Biochemist: The target is bacterial large ribosomal subunit protein uL6: MSKIGKKPINIPQEVEIKIHGNVLEFKGKNGSLRVEILPFIKAELKDNTLSFDVVNDSRQAKANWGTTRALAQNAIIGVKDGFSKILEIEGVGYKVSAEGNNLTFNIGFSHPVKFIPPEGIKISVEKNIIKVSGIDKALVGKTAAEIRSLKKPEPYKGKGIKYRGEIIRRKEGKKAAATAK

The starting binder is a nanobody: QVQLVESVGGLVQPGDSLRLSCAASGPSFRRYAFAWFRQVPGKEREFVSHINRGGYTDYADSVEGRFTISRDSAKRTVYLQMNTLAPEDTAAYYCAADSYGGFIIRDAPGYDSWGQGTLVTVSS

Predicted structure:
Amino acid sequence: MSKIGKKPINIPQEVEIKIHGNVLEFKGKNGSLRVEILPFIKAELKDNTLSFDVVNDSRQAKANWGTTRALAQNAIIGVKDGFSKILEIEGVGYKVSAEGNNLTFNIGFSHPVKFIPPEGIKISVEKNIIKVSGIDKALVGKTAAEIRSLKKPEPYKGKGIKYRGEIIRRKEGKKAAATAK
Amino acid sequence: QVQLVESVGGLVQPGDSLRLSCAASGPSFRRYAFAWFRQVPGKEREFVSHINRGGYTDYADSVEGRFTISRDSAKRTVYLQMNTLAPEDTAAYYCAADSYGGFIIRDAPGYDSWGQGTLVTVSS
């Protein structure tokens, strides 16, 4: 079923891991993160590796096995290197700026729109580029998705907020298509 | 979408206080931002106050210091405490919700759910 949970994780020398009951604590240069070990899963630290075993053969235990390992791997990466998402704002008259860790958007409303990120998220802006970063992968992803939802890209004009590298298939405008014929 | 029902407004005297409530039914109250808008006949809806999901508030200059917005997740209710009311506060008051609760938005088009409105009259 899931074999990913069985594979040991090599612990980078920059990351310190401690087990306290059913909680793993990860510490690295970007901070600390706690991950709960899901039910029916045992964790072991040995020989600079972190590994997980199931305590029974249930379907839930096998699902939790892969999930717990994945969360632990993300925690190692997060405290060591961090996670980020890059967003781009496109459109004539569309602007974004940062004041401290908050964003201010000018995107066609009569007033600026502010965004206040959750704790653990760092935001930076350069030109039309918004960088969302933090040690918690899920929180970074959720925050980026929320910002993108303010103005999702439109198929006809490509205006809006998109992930870097996201392909937005434009439909040819009725006026432009008619002219070409 | 969240459904929003405002409390009954009223007729009050200048200087009086009145508290409006907005019951929000539907899932996920905690993720929403809420706002109050008001409208005088013949004019566009005017921003009054905002509270995001984290409890950050924003107020129009005309009401700051007199009005207080709050939210109660247990009761799934948003409140607008209106103190020191004046005749220029006479309007229909509307509760609004934005499902993307991390934003602070003053413009009516930024809200995807609206109550039916409740009339507040401050005698002149």

Where do they meet?

Structural biologist: Every structure and outcome here comes from computation, not from an assay. Numbering runs sequentially along each chain, without an antibody scheme.

The binder's CDR3 lies along a target strand, with G102 and I104 making backbone hydrogen bonds to target I116 and K114. Binder F103 nestles between strand and helix, against target V113, F115, E146 and L150, while binder R106 and D107 meet a neighbouring loop. From CDR2, R53 forms a salt bridge with target E146.

Biochemist: With that as the baseline, what's the verdict on G102->V/F103->S?

Structural biologist: Unfavourable, with far weaker predicted binding. The variant has no reliable placement on the target. Serine probably leaves the hydrophobic patch under binder F103 uncovered, and branched valine may disturb the backbone pairing, but their effects can't be separated.

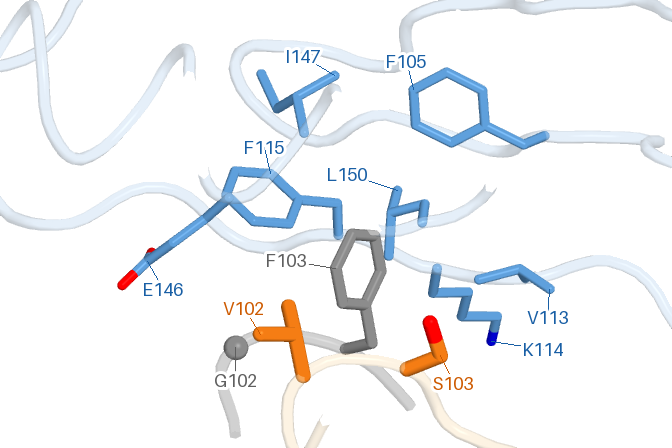
G102->V/F103->S near target V113, F115, E146 and L150, with old side chains gray, new ones orange and target residues blue. In every panel, a dashed line is a polar contact in that particular model; a bond that most other predictions lack is treated as absent in the text.

Biochemist: How would you describe the impact of I104->W on binding?

Structural biologist: Strongly negative, the prediction says. Binder I104 pairs with the backbone of target K114 and rests against target I116. With tryptophan, no convincing complex emerges, perhaps because its bulk obstructs that pairing.

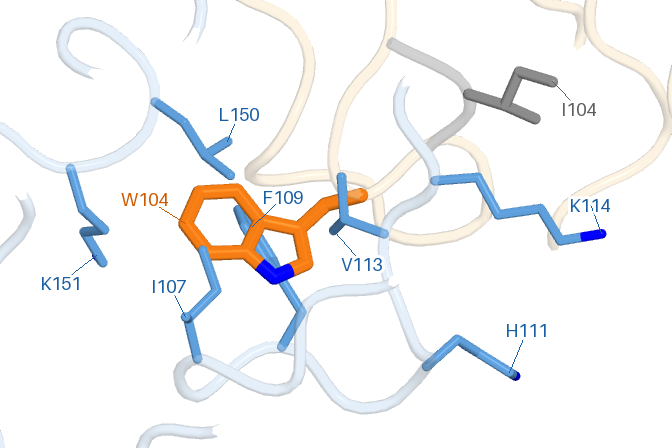
I104->W laid onto the baseline pose, with target F109, H111, V113, K114 and L150.

Biochemist: Evaluate the effect of Y100->N/I104->Y on affinity.

Structural biologist: Predicted affinity decreases sharply, and the binding geometry becomes uncertain. Asparagine removes the ring that lies against target S149, while tyrosine puts another aromatic at binder position 104. Either could be responsible.

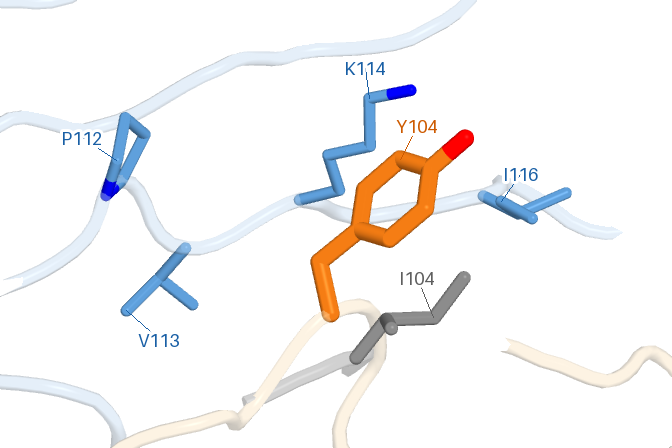
I104->Y superimposed on the baseline pose, beside target V113, K114 and I116.

Biochemist: Does R31->D/G110->L make this a better binder?

Structural biologist: Yes, it's predicted to, and this becomes the baseline. Binder G110 in CDR3 only grazes target F109, whereas leucine packs against the ring. Position 31 in CDR1 has no persistent contact either way. The added hydrophobic contact is a plausible cause, though neither change is tested alone. The gain comes despite binder G102 losing its hydrogen bond to target E146, and binder I105 and D107 easing off target V113 and F109, respectively.

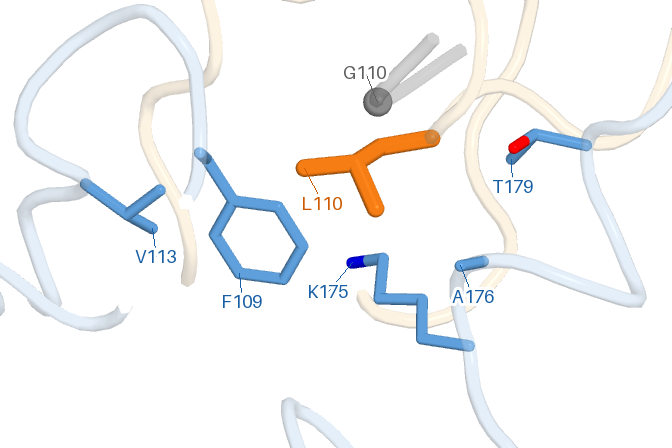
G110->L with target F109 and V113.

Biochemist: Would the binder bind better or worse after A108->L?

Structural biologist: Worse, as modelled. Neither residue at this CDR3 position holds a target contact. Elsewhere, binder D31 gains a salt bridge to target K142, and binder D107 gains contacts with target F109 and S110, so the contacts don't explain the decline.

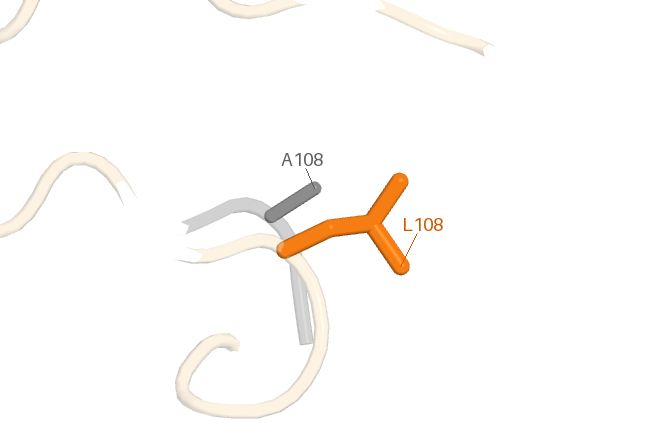
A108->L, with no target residue near enough to draw.

Biochemist: Is D98->E/F103->V worth synthesizing if my goal is tighter binding?

Structural biologist: No, it's expected to bind far worse, and it finds no dependable docking position. Valine is hydrophobic but probably too short to span the patch from target V113 to L150. Binder D98 has no stable target contact, though changing it might alter CDR3's shape.

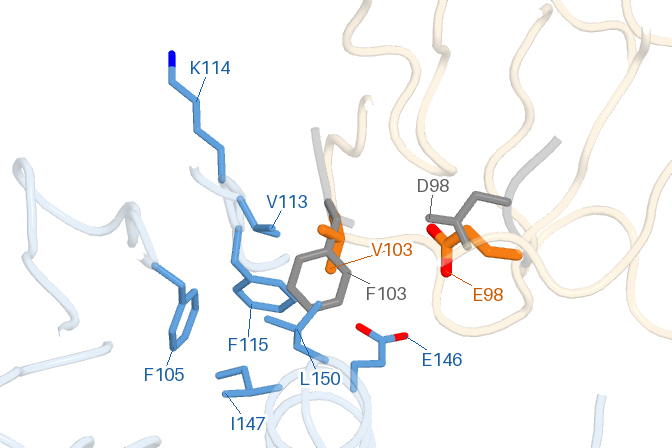
D98->E/F103->V with target V113, F115, E146 and L150.

Biochemist: What's the verdict on N52->G?

Structural biologist: Unfavourable: computed binding is much weaker. Binder N52 only brushes target I116. With glycine, the binder shifts, position 52 skims target E36 instead, and binder Y100 loses its packing against target E146. Glycine's flexibility may loosen a CDR2 conformation that supports the interface.

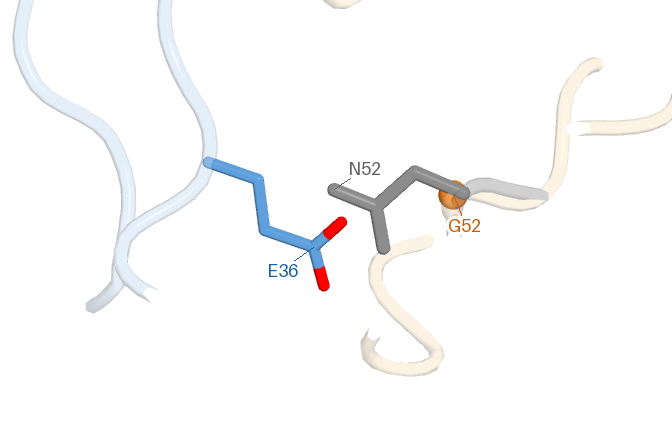
N52->G near target E36, with the old binder laid onto the new pose.

Biochemist: How would you describe the impact of G101->Y/I105->K?

Structural biologist: Very negative, by prediction. Binder G101 hardly reaches target E146, whereas tyrosine hydrogen-bonds to it through its backbone, and both packs and hydrogen-bonds with target K142. Lysine, like the isoleucine before it, only grazes target V113, and also brushes L150. The binder shifts and gains other contacts, but its R53 loses the salt bridge. That loss, or a charge beside hydrophobic residues, may outweigh the additions.

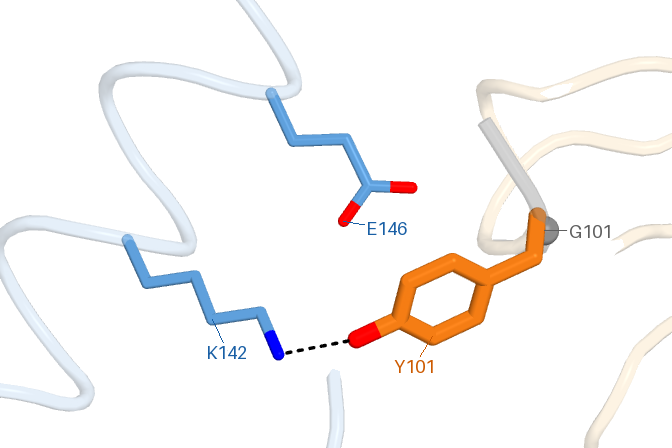
G101->Y with target K142 and E146.

Biochemist: Evaluate the effect of Y100->W/R106->G on affinity.

Structural biologist: Modelled affinity falls steeply, with no trustworthy arrangement of the complex. In the baseline, binder Y100 lies against target E146 and S149, and binder R106 against target H111. Tryptophan may fit the helix poorly, while glycine removes a side chain that meets the loop.

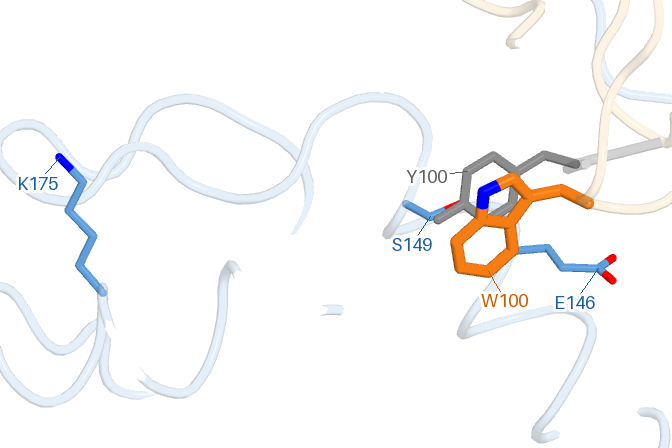
Y100->W with target E146, S149 and K175.

Biochemist: Does R106->E/L110->G make this a better binder?

Structural biologist: No, a far worse one in the prediction. Glutamate scarcely touches target H111, where arginine packs, and returning to glycine gives up leucine's hold on target F109. The binder shifts, and its I105 and D107 regain their original packing, apparently without compensating. That suggests at least one of the weakened loop contacts matters.

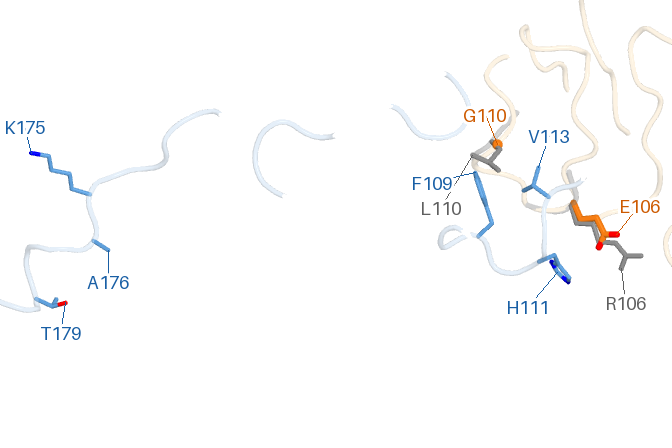
R106->E/L110->G with target F109, H111 and V113.

Biochemist: Would it bind better or worse after Y56->Q/D107->G?

Structural biologist: Much worse, as computed, and its placement is unresolved. Binder Y56 in CDR2 leans on target I116, while binder D107 hydrogen-bonds to the backbone of target S110 and H111. A carboxylate suits a loop's backbone NH groups, and glycine has none to offer, though losing the tyrosine ring may also hurt.

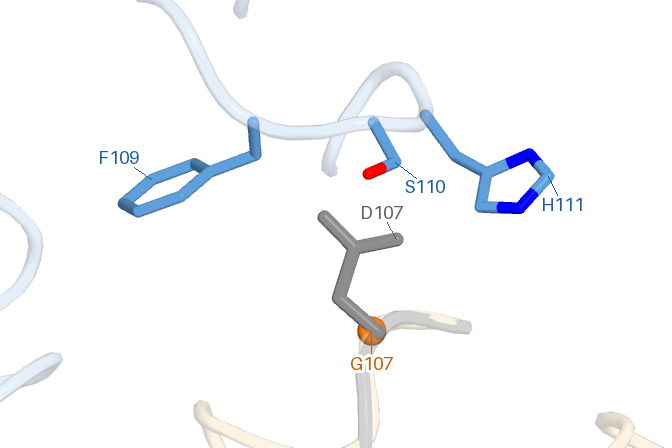
D107->G laid onto the baseline pose, beside target F109, S110 and H111.

Biochemist: Is G102->N worth synthesizing for tighter binding?

Structural biologist: Yes, likely worth it: predicted binding improves, making this the baseline. Asparagine keeps glycine's backbone bond to target I116, packs against target F115 and E146, and hydrogen-bonds to E146. A small amide seems well suited to this partly polar spot. As the binder shifts, its D107 gains a hydrogen bond to target S110. The change pays off even though binder R53 loses its salt bridge and ends up near target K142, another positive charge.

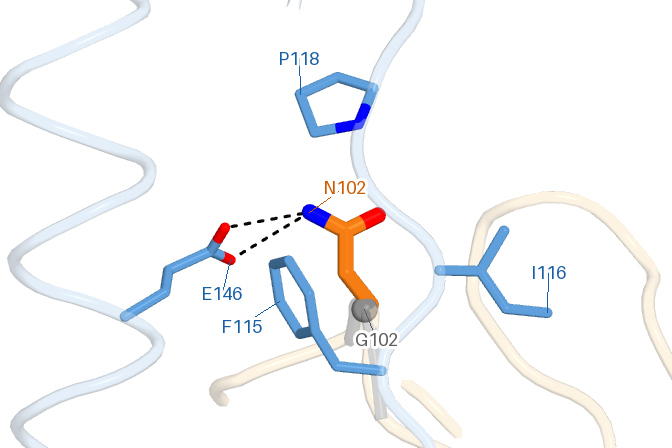
G102->N with target F115, I116, P118 and E146.

Biochemist: What's the verdict on Y100->N/G101->N?

Structural biologist: Unfavourable, with much weaker binding expected. Binder N100 hydrogen-bonds to target S149 but gives up tyrosine's packing against it and E146. Binder position 101 still only skims target E146. The polar contact may be a poor substitute for a broad ring, or the loop may need glycine's flexibility.

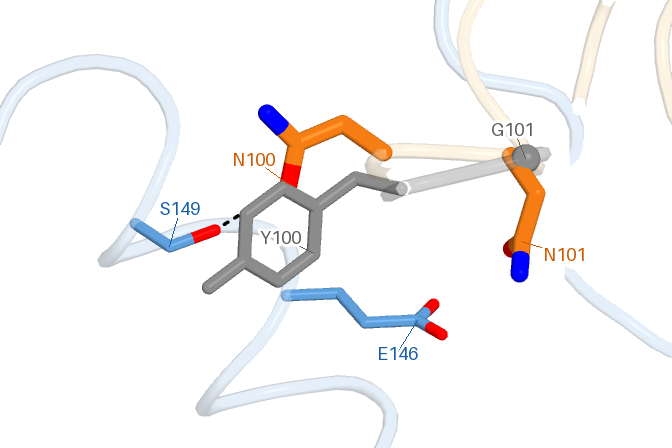
Y100->N/G101->N with target E146 and S149.

Biochemist: How would you describe the impact of N102->D/D107->S?

Structural biologist: Heavily negative in the prediction, which leaves the binding mode unsettled. Aspartate at 102 would replace a hydrogen-bond donor with a negative charge beside target E146. Serine at 107 probably can't reproduce aspartate's bonds to target S110 and H111. Both could contribute.

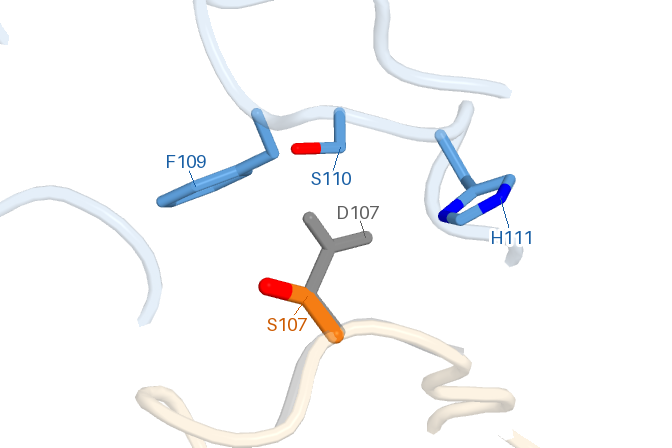
D107->S superimposed on the baseline pose, with target F109, S110 and H111.

Biochemist: Evaluate the effect of Y32->S/S99->K on affinity.

Structural biologist: Computed affinity increases, and both changes join the baseline. Neither position 32 in CDR1 nor 99 in CDR3 keeps a target contact, before or after. Binder I105 does settle against target V113 again, so the effect may be indirect, through loop shape, but neither change can take individual credit.

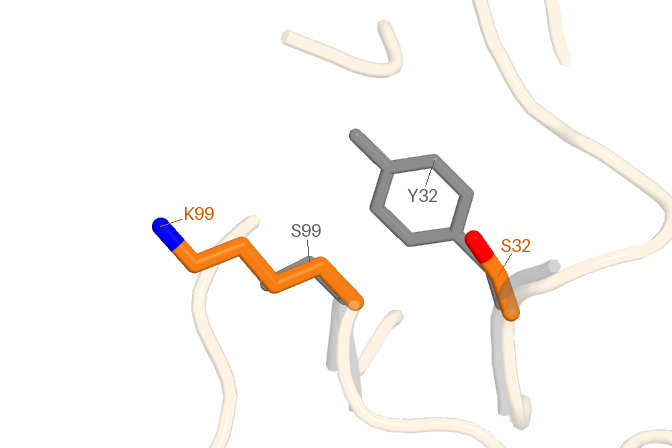
Y32->S/S99->K, with no target residue close enough to show.

Biochemist: Does Y56->W/F103->V make this a better binder?

Structural biologist: No, it's predicted to be far worse, with no well-defined complex. Tryptophan might crowd target I116, where binder Y56 rests. Valine again removes the ring between strand and helix, though a second change accompanies every F103 replacement.

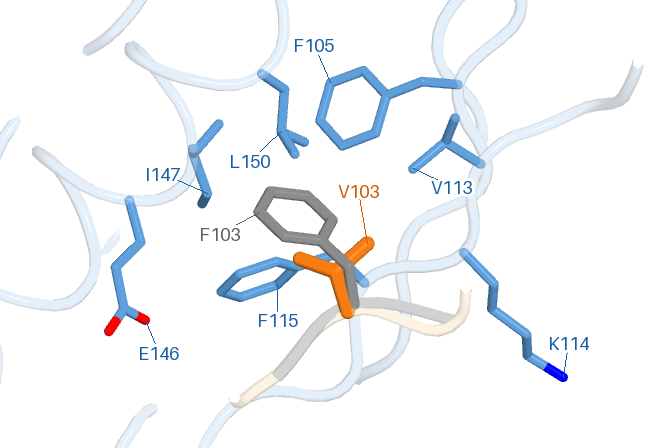
F103->V with target F105, V113, F115, E146 and L150.

Biochemist: Would it bind better or worse after Y100->V/N102->S?

Structural biologist: Worse, according to the prediction. Valine retains packing against target E146 but not S149. Serine keeps contact with target F115 and hydrogen bonds to I116 and E146, yet loses the packing and backbone bond to E146. Binder R53 recovers its salt bridge, while binder I105 loosens from target V113. The smaller side chains probably cover the helix less well.

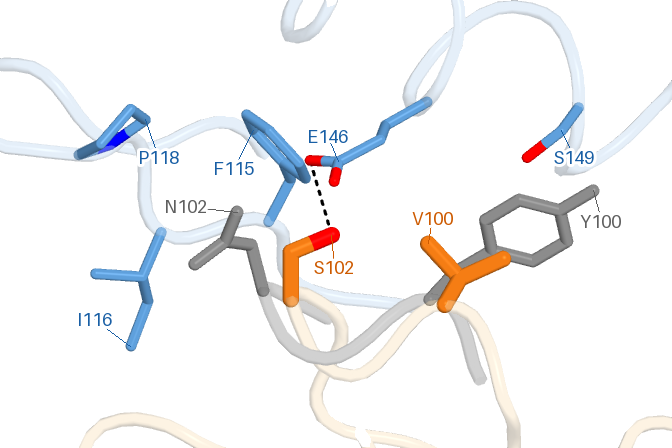
Y100->V/N102->S with target F115, I116, E146 and S149.

Biochemist: Which design comes out best overall?

Structural biologist: The one carrying R31->D/Y32->S/S99->K/G102->N/G110->L, with a confidently modelled interface and far better predicted binding than the start: QVQLVESVGGLVQPGDSLRLSCAASGPSFRDSAFAWFRQVPGKEREFVSHINRGGYTDYADSVEGRFTISRDSAKRTVYLQMNTLAPEDTAAYYCAADKYGNFIIRDAPLYDSWGQGTLVTVSS

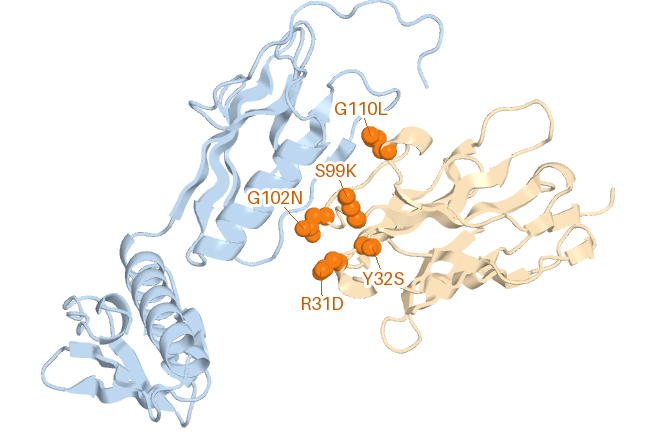
The whole final complex, with the target pale blue, the binder pale orange and side chains that differ from the start as orange spheres.

Biochemist: So what does this target want from a binder?

Structural biologist: The predictions favour a CDR3 that pairs its backbone with target K114 and I116 and covers the surfaces on either side. On the binder, that means a small neutral amide at 102 beside target E146, phenylalanine at 103 for the hydrophobic patch, and isoleucine rather than a large aromatic at 104. They also favour keeping binder N52, despite its slight contact.

The case for F103 rests on paired changes, as does that for binder Y100 and G101 by the helix, Y56 against target I116, and R106, D107 and L110 at the target loop, where aspartate supplies hydrogen bonds and the other two supply packing.

Avoid shrinking those packing side chains, and be wary of an acid at binder 102 or a lysine at 105. Extra contacts, even salt bridges, don't by themselves bring better predicted binding.